The starting design is an antibody Fv modelled against the cell division protein ZapA from Bacteroidota, where it lies across the target's strands and the neighbouring helix. All structures and binding changes here are computed predictions, not measurements.

Target sequence: MNEKLAIKLKVLERTYPLRIEWNEEEKLREAAKRINDLVLRFKEHYADKDNQDLLTMACLQFASKVLDLETKQEQNNVEKHIDALCEDLDEFLKLNQ

Starting design: VH: QVQLVQSGAEVKKPGSSVKVSCKASGGSIRDGTFSWVRQAPGQGLEWMGWIDPEFGFTNYAQKFQGRVIITADESSNTAYMELNSLKSEDTAVYYCAKTEDEEDEYGIIAFNGKLDIWGQGTMVTVSS VL: DIVLTQTPLSLPVSLGDQASISCRSSQSVRQSYGYTFFHWYLQKPGQSPKLLIYKVSNRASGVPDRFSGSGSGTDFTLKISRVEAEDLGVYFCSQVSYNERVTFGAGTKLELK

Folding the sequences together gives this model.
């Protein structure tokens, strides 16, 4: 609790040192699994690419998905605003006959 | 197949320092974590600290913080433990022990404290 | 630091007996994504400790199936179904805390009556 965990993450043939909060361990493990699974799929499909290329491809895919999710969240927020305005307008119209 | 061979017994005076070596063979020191554990005569086991030689991470038991220095030399495949300001109660057999790195299904390697390879022990006697 | 309390401290047996050693921790031991970092060691006279059981219930290489480990949370147990002469010695439990520090129990001496 007063110290971070010292762990190592292996991706392809390289190991990376990390210091993390112990309560973030579950999230890190899931992220690591998704990265490792995707990079392995790319390696099987693009056998001639080096490890930097494979990691860059994985980063682009995850970044694109984050952008898609952010766009969807913004659209949902606008829809909630519109729904609230429509409810307010309906309330107003009832009061004016 | 990995074996740990420690340096020989030492007799020390109070207030001095001791440095015990632990040489690995049959595997690289880089592929695991090294712990130092001591055992006073007729007593149980007391963990002192560990080192990850690959990245130089160390962690020391609170009791030994400030007195113990654990190091590793990859070129000689040897781990070291230095204990300073020796007292008579530091008389003990000092063991090195290795935890081999185990990657889990997520690609994570974390210290799990599984001490599966032990050195033969080094007797350090502190007497005036 | 987490304190491990072993009971009994001395366990006299006859060969062929069942034996059970308890280890209780002062706090829950570290659990990392389904793994509990709790281990058992056997130290025979004049020898270094040897790993016996790791991660609660997994037998180390070469350890006979008469040894079994169990437990969760704060309570852990080592059982020997039929004690043999080679099993005599001192048994230590150990754990790894969330600050990555190791502690051991005080030991349980398994000895002949």
């Amino acid at each position: 609790m007063n110290e971070k965990l010292a762990i190592k993450l292996k991706v392809l043939e390289r190991t990376y040192p990390l210091r993390i909060e112990w309560n973030e361990e579950e999230k890190l493990r899931e992220a690591a699994k998704r990265i490792n699974d995707l990079v392995l799929r790319f390696k099987e499909h693009y056998a001639d690419k080096d490890n930097q290329d494979l990691l860059t491809m994985a980063c682009l895919q995850f970044a694109s998905k984050v952008l898609d999710l952010e766009t969807k969240q913004e659209q949902n927020n606008v829809e909630k605003h519109i729904d609230a305005l429509c409810e307010d307008l309906d309330e107003f119209l009832k009061l004016n006959q | 197949q990995v074996q740990l061979v420690q340096s020989g017994a030492e007799v020390k005076k109070p207030g001095s320092s001791v440095k015990v070596s632990c040489k690995a063979s049959g595997g690289s020191i880089r592929d695991g974590t090294f712990s130092w554990v001591r055992q006073a005569p007729g007593q149980g086991l007391e963990w002192m600290g560990w080192i990850d030689p690959e990245f130089g991470f160390t962690n020391y038991a609170q009791k030994f913080q400030g007195r113990v220095i654990i190091t590793a030399d990859e070129s000689s495949n040897t781990a070291y433990m230095e204990l300073n300001s020796l007292k008579s109660e530091d008389t003990a057999v000092y063991y090195c022990a290795k935890t081999e790195d185990e990657e889990d299904e997520y690609g994570i390697i974390a210290f799990n404290g599984k001490l599966d390879i032990w050195g033969q022990g080094t007797m350090v006697t502190v007497s005036s | 630091d987490i304190v491990l309390t072993q009971t009994p401290l001395s366990l006299p047996v006859s060969l062929g007996d069942q034996a059970s050693i308890s280890c209780r921790s002062s706090q829950s031991v570290r659990q990392s994504y389904g793994y509990t970092f709790f281990h058992w060691y056997l130290q025979k006279p004049g020898q270094s400790p040897k790993l016996l059981i790791y991660k609660v219930s997994n037998r180390a290489s070469g350890v006979p199936d008469r040894f079994s480990g169990s437990g969760s949370g704060t309570d852990f147990t080592l059982k020997i179904s039929r004690v043999e002469a080679e099993d005599l010695g001192v048994y230590f439990c150990s754990q790894v805390s969330y600050n990555e520090r190791v502690t051991f129990g005080a030991g349980t001496k398994l000895e002949l009556k």

Binder residues carry HC (heavy chain) or LC (light chain), numbered sequentially along each chain. Unprefixed residues belong to the target.

In CDR-H3, HC G107 and HC I109 pair backbone to backbone with strand residues K10 and K8, while HC I108 packs between strand and helix. HC D52, HC E54 and HC D101 form salt bridges with K8, and HC D104 forms one with R29. The light chain meets L5, A6 and the helix from W22 to R29. Each round modifies the template, the best design so far.

Round 1. What does HC R30->I + HC D101->E do, in CDR-H1 and CDR-H3?

Result: Predicted binding is about the same. HC R30 has no steady contact to lose, and glutamate keeps the charge HC D101 offers K8. The variant cannot be placed reliably, so its contacts are unknown.

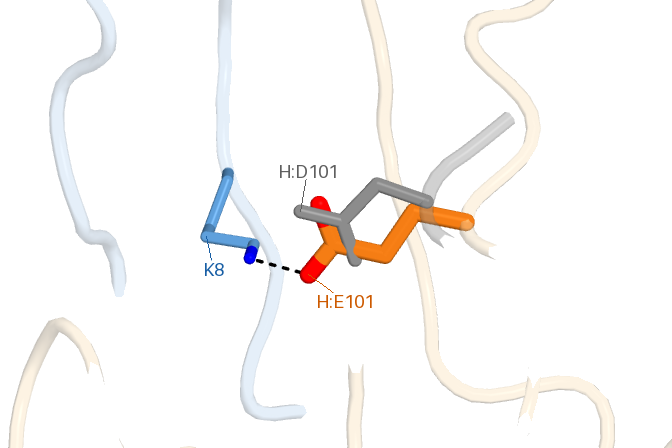
HC D101->E beside K8, with the old side chain gray, the new one orange and target residues blue. Here and below, any dashes link polar atoms that lie close in one sampled model; a bond that most other predictions lack is treated as absent in the text.

Round 2. How does HC Y106->N + LC S32->I fare, in CDR-H3 and CDR-L1?

Result: The pair is predicted to impair binding. It removes a ring lying against R29 and K33 and a hydroxyl that bonds to E25 and R29. Either could matter, but the new pose is too uncertain to tell.

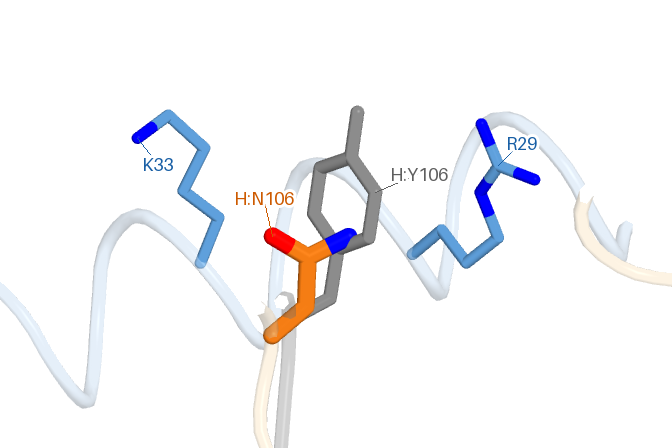
HC Y106->N with R29 and K33.

Round 3. What about HC F55->I + LC Y98->F, in CDR-H2 and CDR-L3?

Result: Little change in affinity is expected. In the template, HC F55 rests on K8, T15 and P17, and LC Y98 on W22. Both replacements are hydrophobic and might serve similarly, though no dependable pose confirms it.

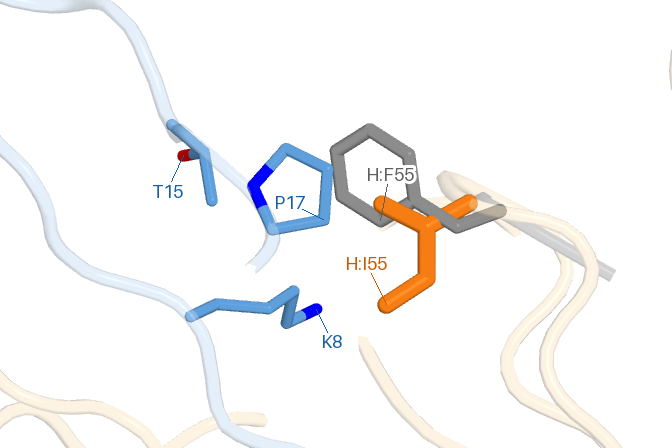
HC F55->I with K8, T15 and P17.

Round 4. What happens with HC F55->L + HC I109->S, both facing the strands?

Result: This variant is predicted to bind more weakly. Serine could keep the backbone bond of HC I109 but offers little to pack against K8. That explanation is tentative, as the pose is unresolved and leucine may contribute.

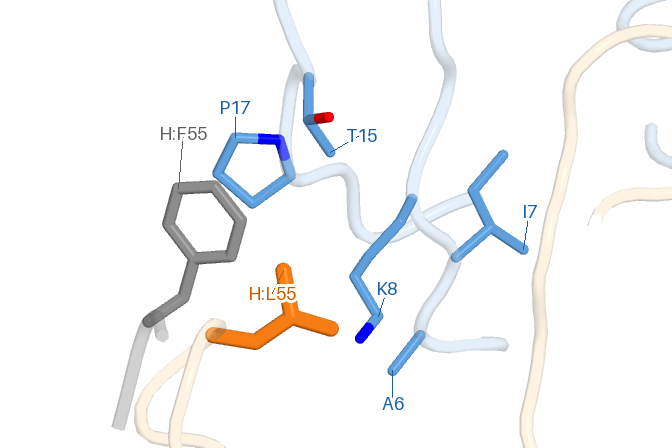
HC F55->L with K8, T15 and P17.

Round 5. How do HC D52->S + LC Y33->V + LC Y98->K combine, across three loops?

Result: Modelled binding hardly moves. HC S52 gives up the salt bridge to K8, LC V33 keeps R29 but loses E26, and LC K98 still lies against W22. New contacts, HC F55 with Y16 and LC N99 with E3, may compensate.

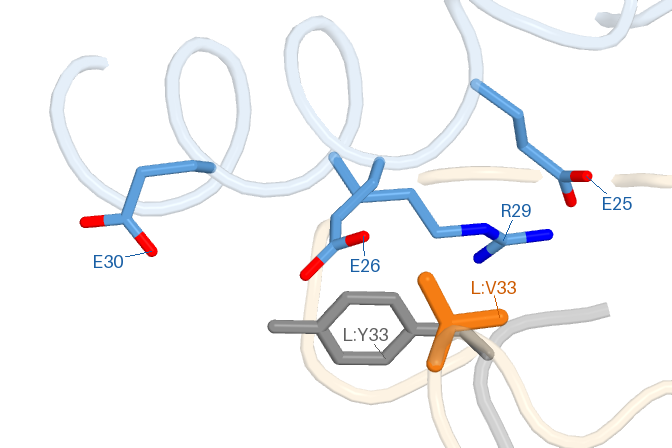
LC Y33->V with E25, E26 and R29.

Round 6. What follows from LC R30->K + LC E100->Q, in CDR-L1 and CDR-L3?

Result: Together they are predicted to improve binding greatly, and this becomes the template. LC K30 lets go of L5, while LC Q100 keeps its predecessor's packing on L5 and hydrogen bond to the A6 backbone. These contacts do not explain the gain. Removing a negative charge on a surface bearing E3 and E25 might help.

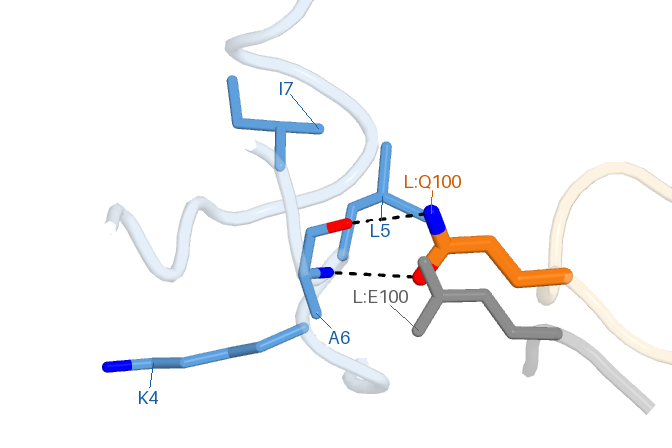
LC E100->Q with L5 and A6.

Round 7. How does HC Y106->N + LC S32->I behave on this template?

Result: Affinity is expected to fall. HC N106 retains the tyrosine's contacts with R29, K33 and the N36 backbone, but LC I32 cannot replace serine's hydrogen bond to E25. The salt bridge from HC D104 to R29 also disappears, so lost polar contacts are a plausible cause.

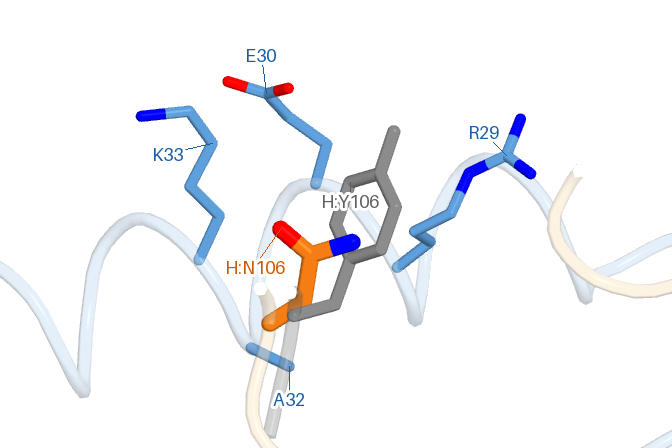
HC Y106->N with R29, A32 and K33.

Round 8. What does LC S32->I + LC Y33->F + LC N99->S do, in CDR-L1 and CDR-L3?

Result: The trio is expected to enhance affinity and is carried forward. LC I32 trades the E25 hydrogen bond for packing on L5. Where LC Y33 lay along E25, E26 and R29, LC F33 reaches in among L5, I7, I20 and L28 and makes backbone hydrogen bonds with E25 and R29. Shedding the hydroxyl probably lets the ring enter this hydrophobic groove, though no substitution is tested alone. LC S99, like the asparagine, only grazes E3.

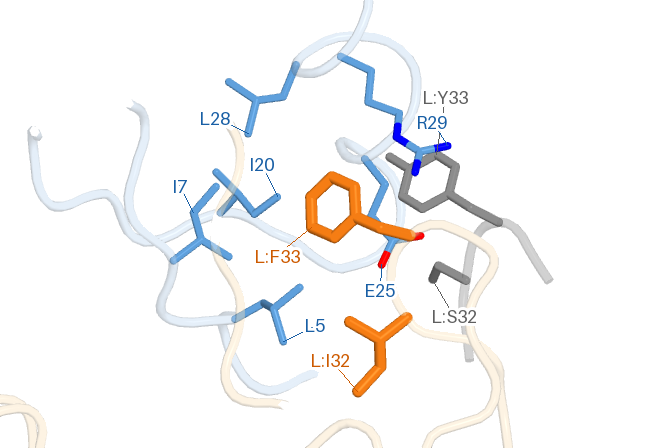
LC Y33->F and LC S32->I with L5, I7, I20, E25, L28 and R29, the old binder overlaid on the new pose.

Round 9. What comes of LC F33->W + LC Q100->Y, on either side of L5?

Result: The design is predicted to bind far more weakly. LC W33 touches only R29, losing the groove and the backbone bonds, perhaps because it is too bulky. LC Y100 bonds to E25 instead of the A6 backbone, so both positions give up their previous anchors.

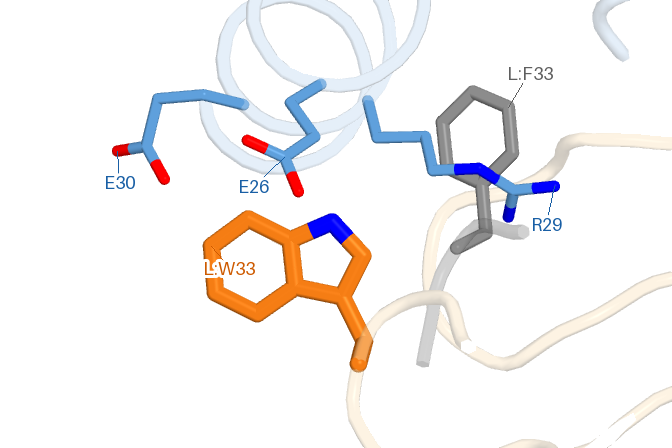
LC F33->W with E26 and R29, the old binder overlaid on the new pose.

Round 10. And HC I109->L + LC F33->L, at the strand and the groove?

Result: Predicted affinity stays roughly level, and the template stands. HC L109 holds K8 as isoleucine did. LC L33 loses most of the ring's packing but keeps the backbone bonds with E25 and R29, which suggests that seating this loop matters more than filling the groove.

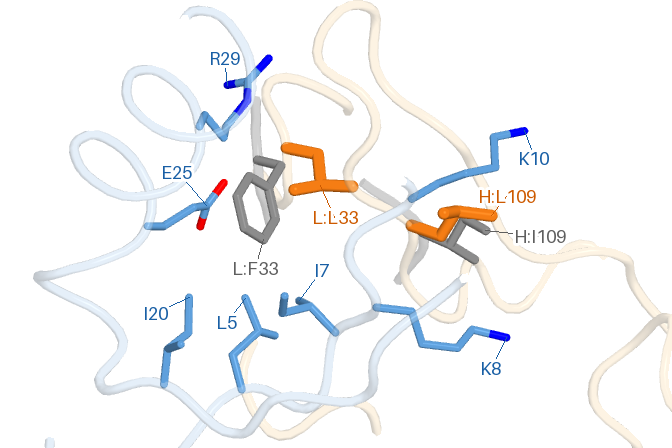
LC F33->L and HC I109->L with L5, I7, K8, I20, E25 and R29.

Round 11. What is the effect of HC D101->Q + HC I108->Q, both in CDR-H3?

Result: These substitutions are expected to reduce affinity. At HC 101, the salt bridge to K8 becomes a neutral hydrogen bond. HC Q108 leaves L28 and bonds to R29 and the K10 backbone. The pose shifts, breaking the backbone bonds of HC G107 to K10 and HC Y106 to N36, which may outweigh the additions.

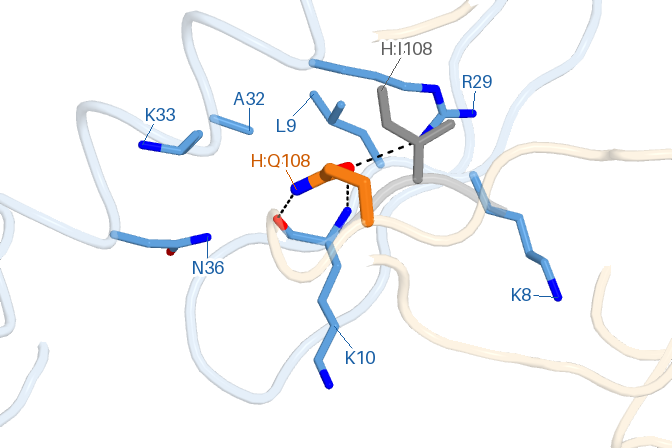
HC I108->Q with K10, R29 and N36.

Round 12. How does HC E54->A + HC I108->D fare, in CDR-H2 and CDR-H3?

Result: Weaker binding is predicted. HC A54 cannot bridge to K8. HC D108 gains a salt bridge with R29 but leaves L28, and HC E103 loses its bridge to K10. As with glutamine, a polar group may be costly in this partly hydrophobic spot, although both rounds also remove an acid from K8.

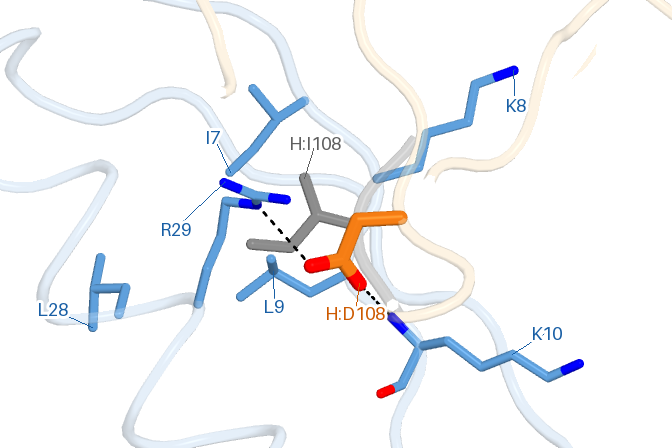
HC I108->D with L9, K10, L28 and R29.

Round 13. What happens with HC Y106->N + HC A110->V, within CDR-H3?

Result: This combination is predicted to bind more tightly and becomes the template. HC V110 packs against I7, which alanine scarcely reached. HC N106 exchanges R29 for A32 while keeping K33 and the N36 backbone bond. Since the asparagine also appears in two rounds with weaker predicted binding, valine's added hydrophobic contact is an appealing explanation, but it is not isolated.

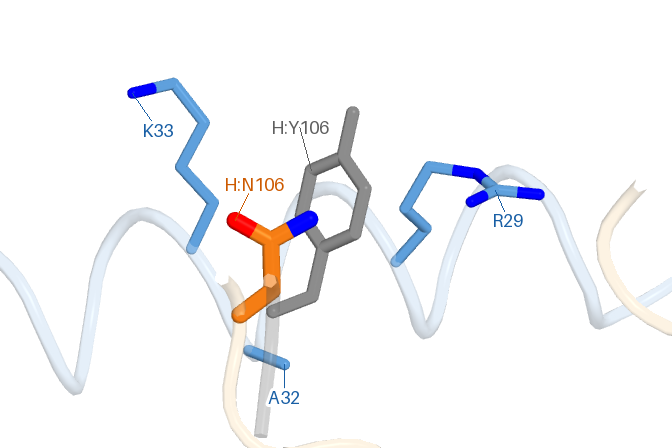
HC Y106->N with R29, A32 and K33.

Round 14. What about HC E54->G + LC Y98->H, in CDR-H2 and CDR-L3?

Result: The changes are predicted to impair binding. Glycine drops the K8 salt bridge. LC Y98 now spans L5, W22 and E25, hydrogen bonding to the last, whereas histidine keeps only W22. Tyrosine's reach may count for more here than on the starting design, where it touched only W22.

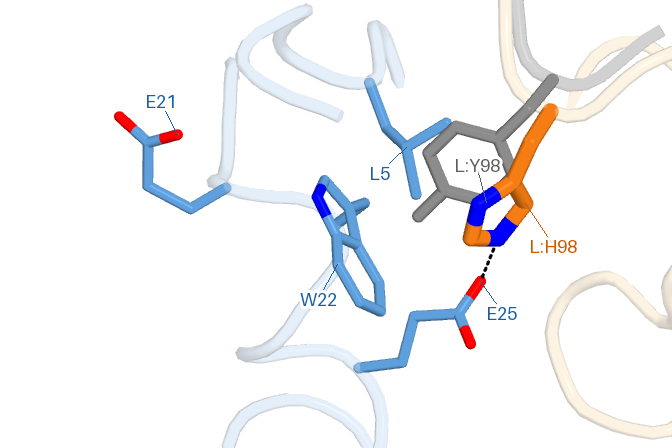
LC Y98->H with L5, W22 and E25.

Round 15. What does restoring starting residues with HC N106->Y + LC K30->R + LC I32->S do?

Result: A large drop in affinity is expected. HC Y106 returns to R29, and LC R30, like lysine, only brushes the target. LC S32 regains its E25 hydrogen bond but abandons L5, while LC F33 loses I20 and its backbone bond with E25. CDR-L1 appears less well seated.

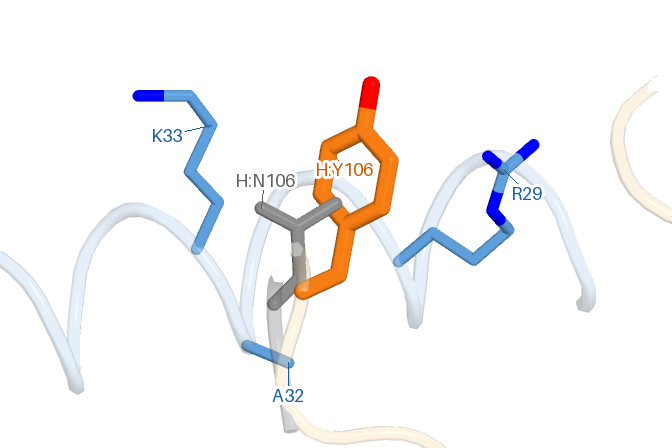
HC N106->Y with R29, A32 and K33.

Round 16. How does LC I32->Q + LC F33->T play out, in CDR-L1?

Result: Much weaker binding is predicted. LC Q32 moves from L5 to E26, and LC T33 touches only R29, without the backbone bonds. These polar side chains seem to leave the loop outside the groove.

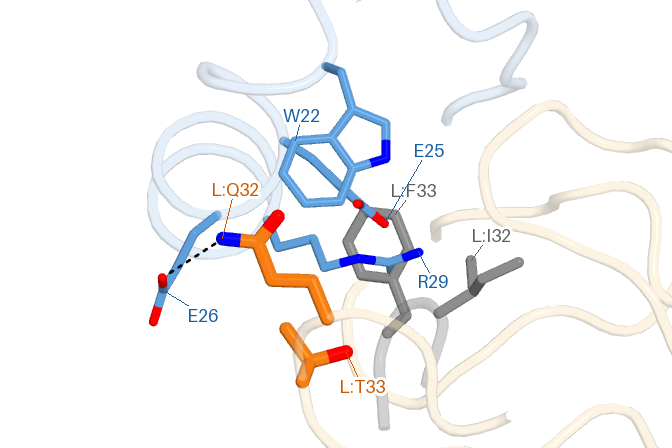
LC F33->T and LC I32->Q with E25, E26 and R29, the old binder overlaid on the new pose.

Round 17. What follows from HC N106->Y + LC I32->Y, in CDR-H3 and CDR-L1?

Result: The pair is expected to reduce affinity. HC Y106 again swaps A32 for R29. LC Y32 merely skims L5 and E25, and LC F33 slips off I20. The ring may fit against L5 less well than isoleucine, though either substitution could be responsible.

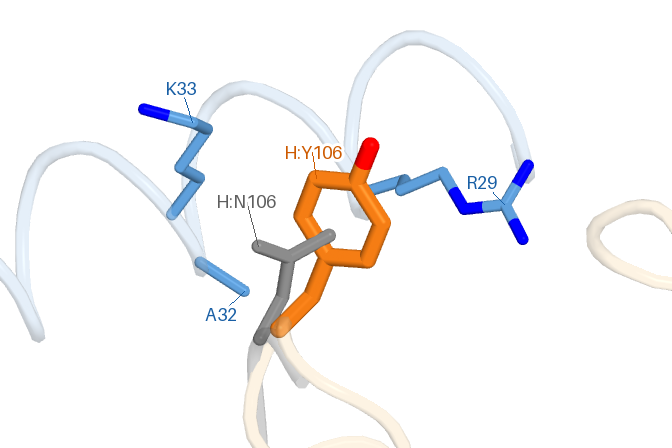
HC N106->Y with R29, A32 and K33.

The best design comes from round 13. It has a confidently modelled interface and is predicted to bind far more tightly than the start, carrying HC Y106->N + HC A110->V + LC R30->K + LC S32->I + LC Y33->F + LC N99->S + LC E100->Q.

Final design: VH: QVQLVQSGAEVKKPGSSVKVSCKASGGSIRDGTFSWVRQAPGQGLEWMGWIDPEFGFTNYAQKFQGRVIITADESSNTAYMELNSLKSEDTAVYYCAKTEDEEDENGIIVFNGKLDIWGQGTMVTVSS VL: DIVLTQTPLSLPVSLGDQASISCRSSQSVKQIFGYTFFHWYLQKPGQSPKLLIYKVSNRASGVPDRFSGSGSGTDFTLKISRVEAEDLGVYFCSQVSYSQRVTFGAGTKLELK

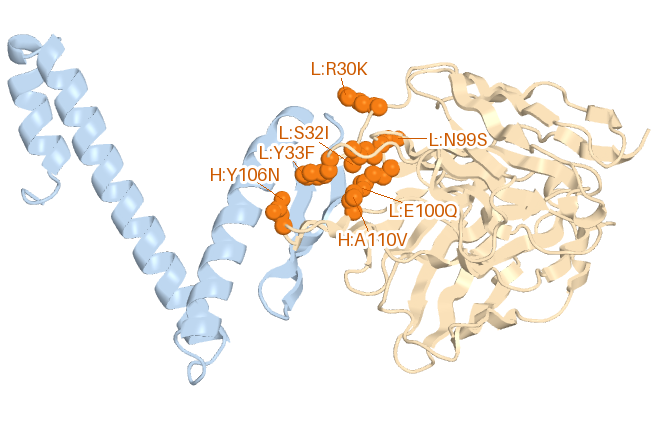
The whole final complex, with the target pale blue, the binder pale orange and side chains that differ from the start as orange spheres.

Against this target, the predictions favor a CDR-H3 whose backbone pairs with K8 and K10, with hydrophobic side chains at HC 108, HC 109 and HC 110 facing L28, K8 and I7. They favor acids around K8, although losing a single salt bridge is sometimes tolerated. The best design also has HC F55 and HC F57 against P17, HC D104 at R29 and the compact HC N106 beside A32 and K33.

On the light chain, they favor isoleucine at LC 32 against L5, together with phenylalanine or leucine at LC 33 and its backbone bonds to E25 and R29. Tyrosine suits LC 98 beside W22 and E25, and neutral glutamine suits LC 100 at the A6 backbone.

The choices to avoid appear to be polar residues at HC 108 or HC 109, tryptophan or threonine at LC 33, and polar or bulky replacements for LC I32 once its loop sits in the groove. Every substitution was tried alongside others, so these preferences are best supported as combinations.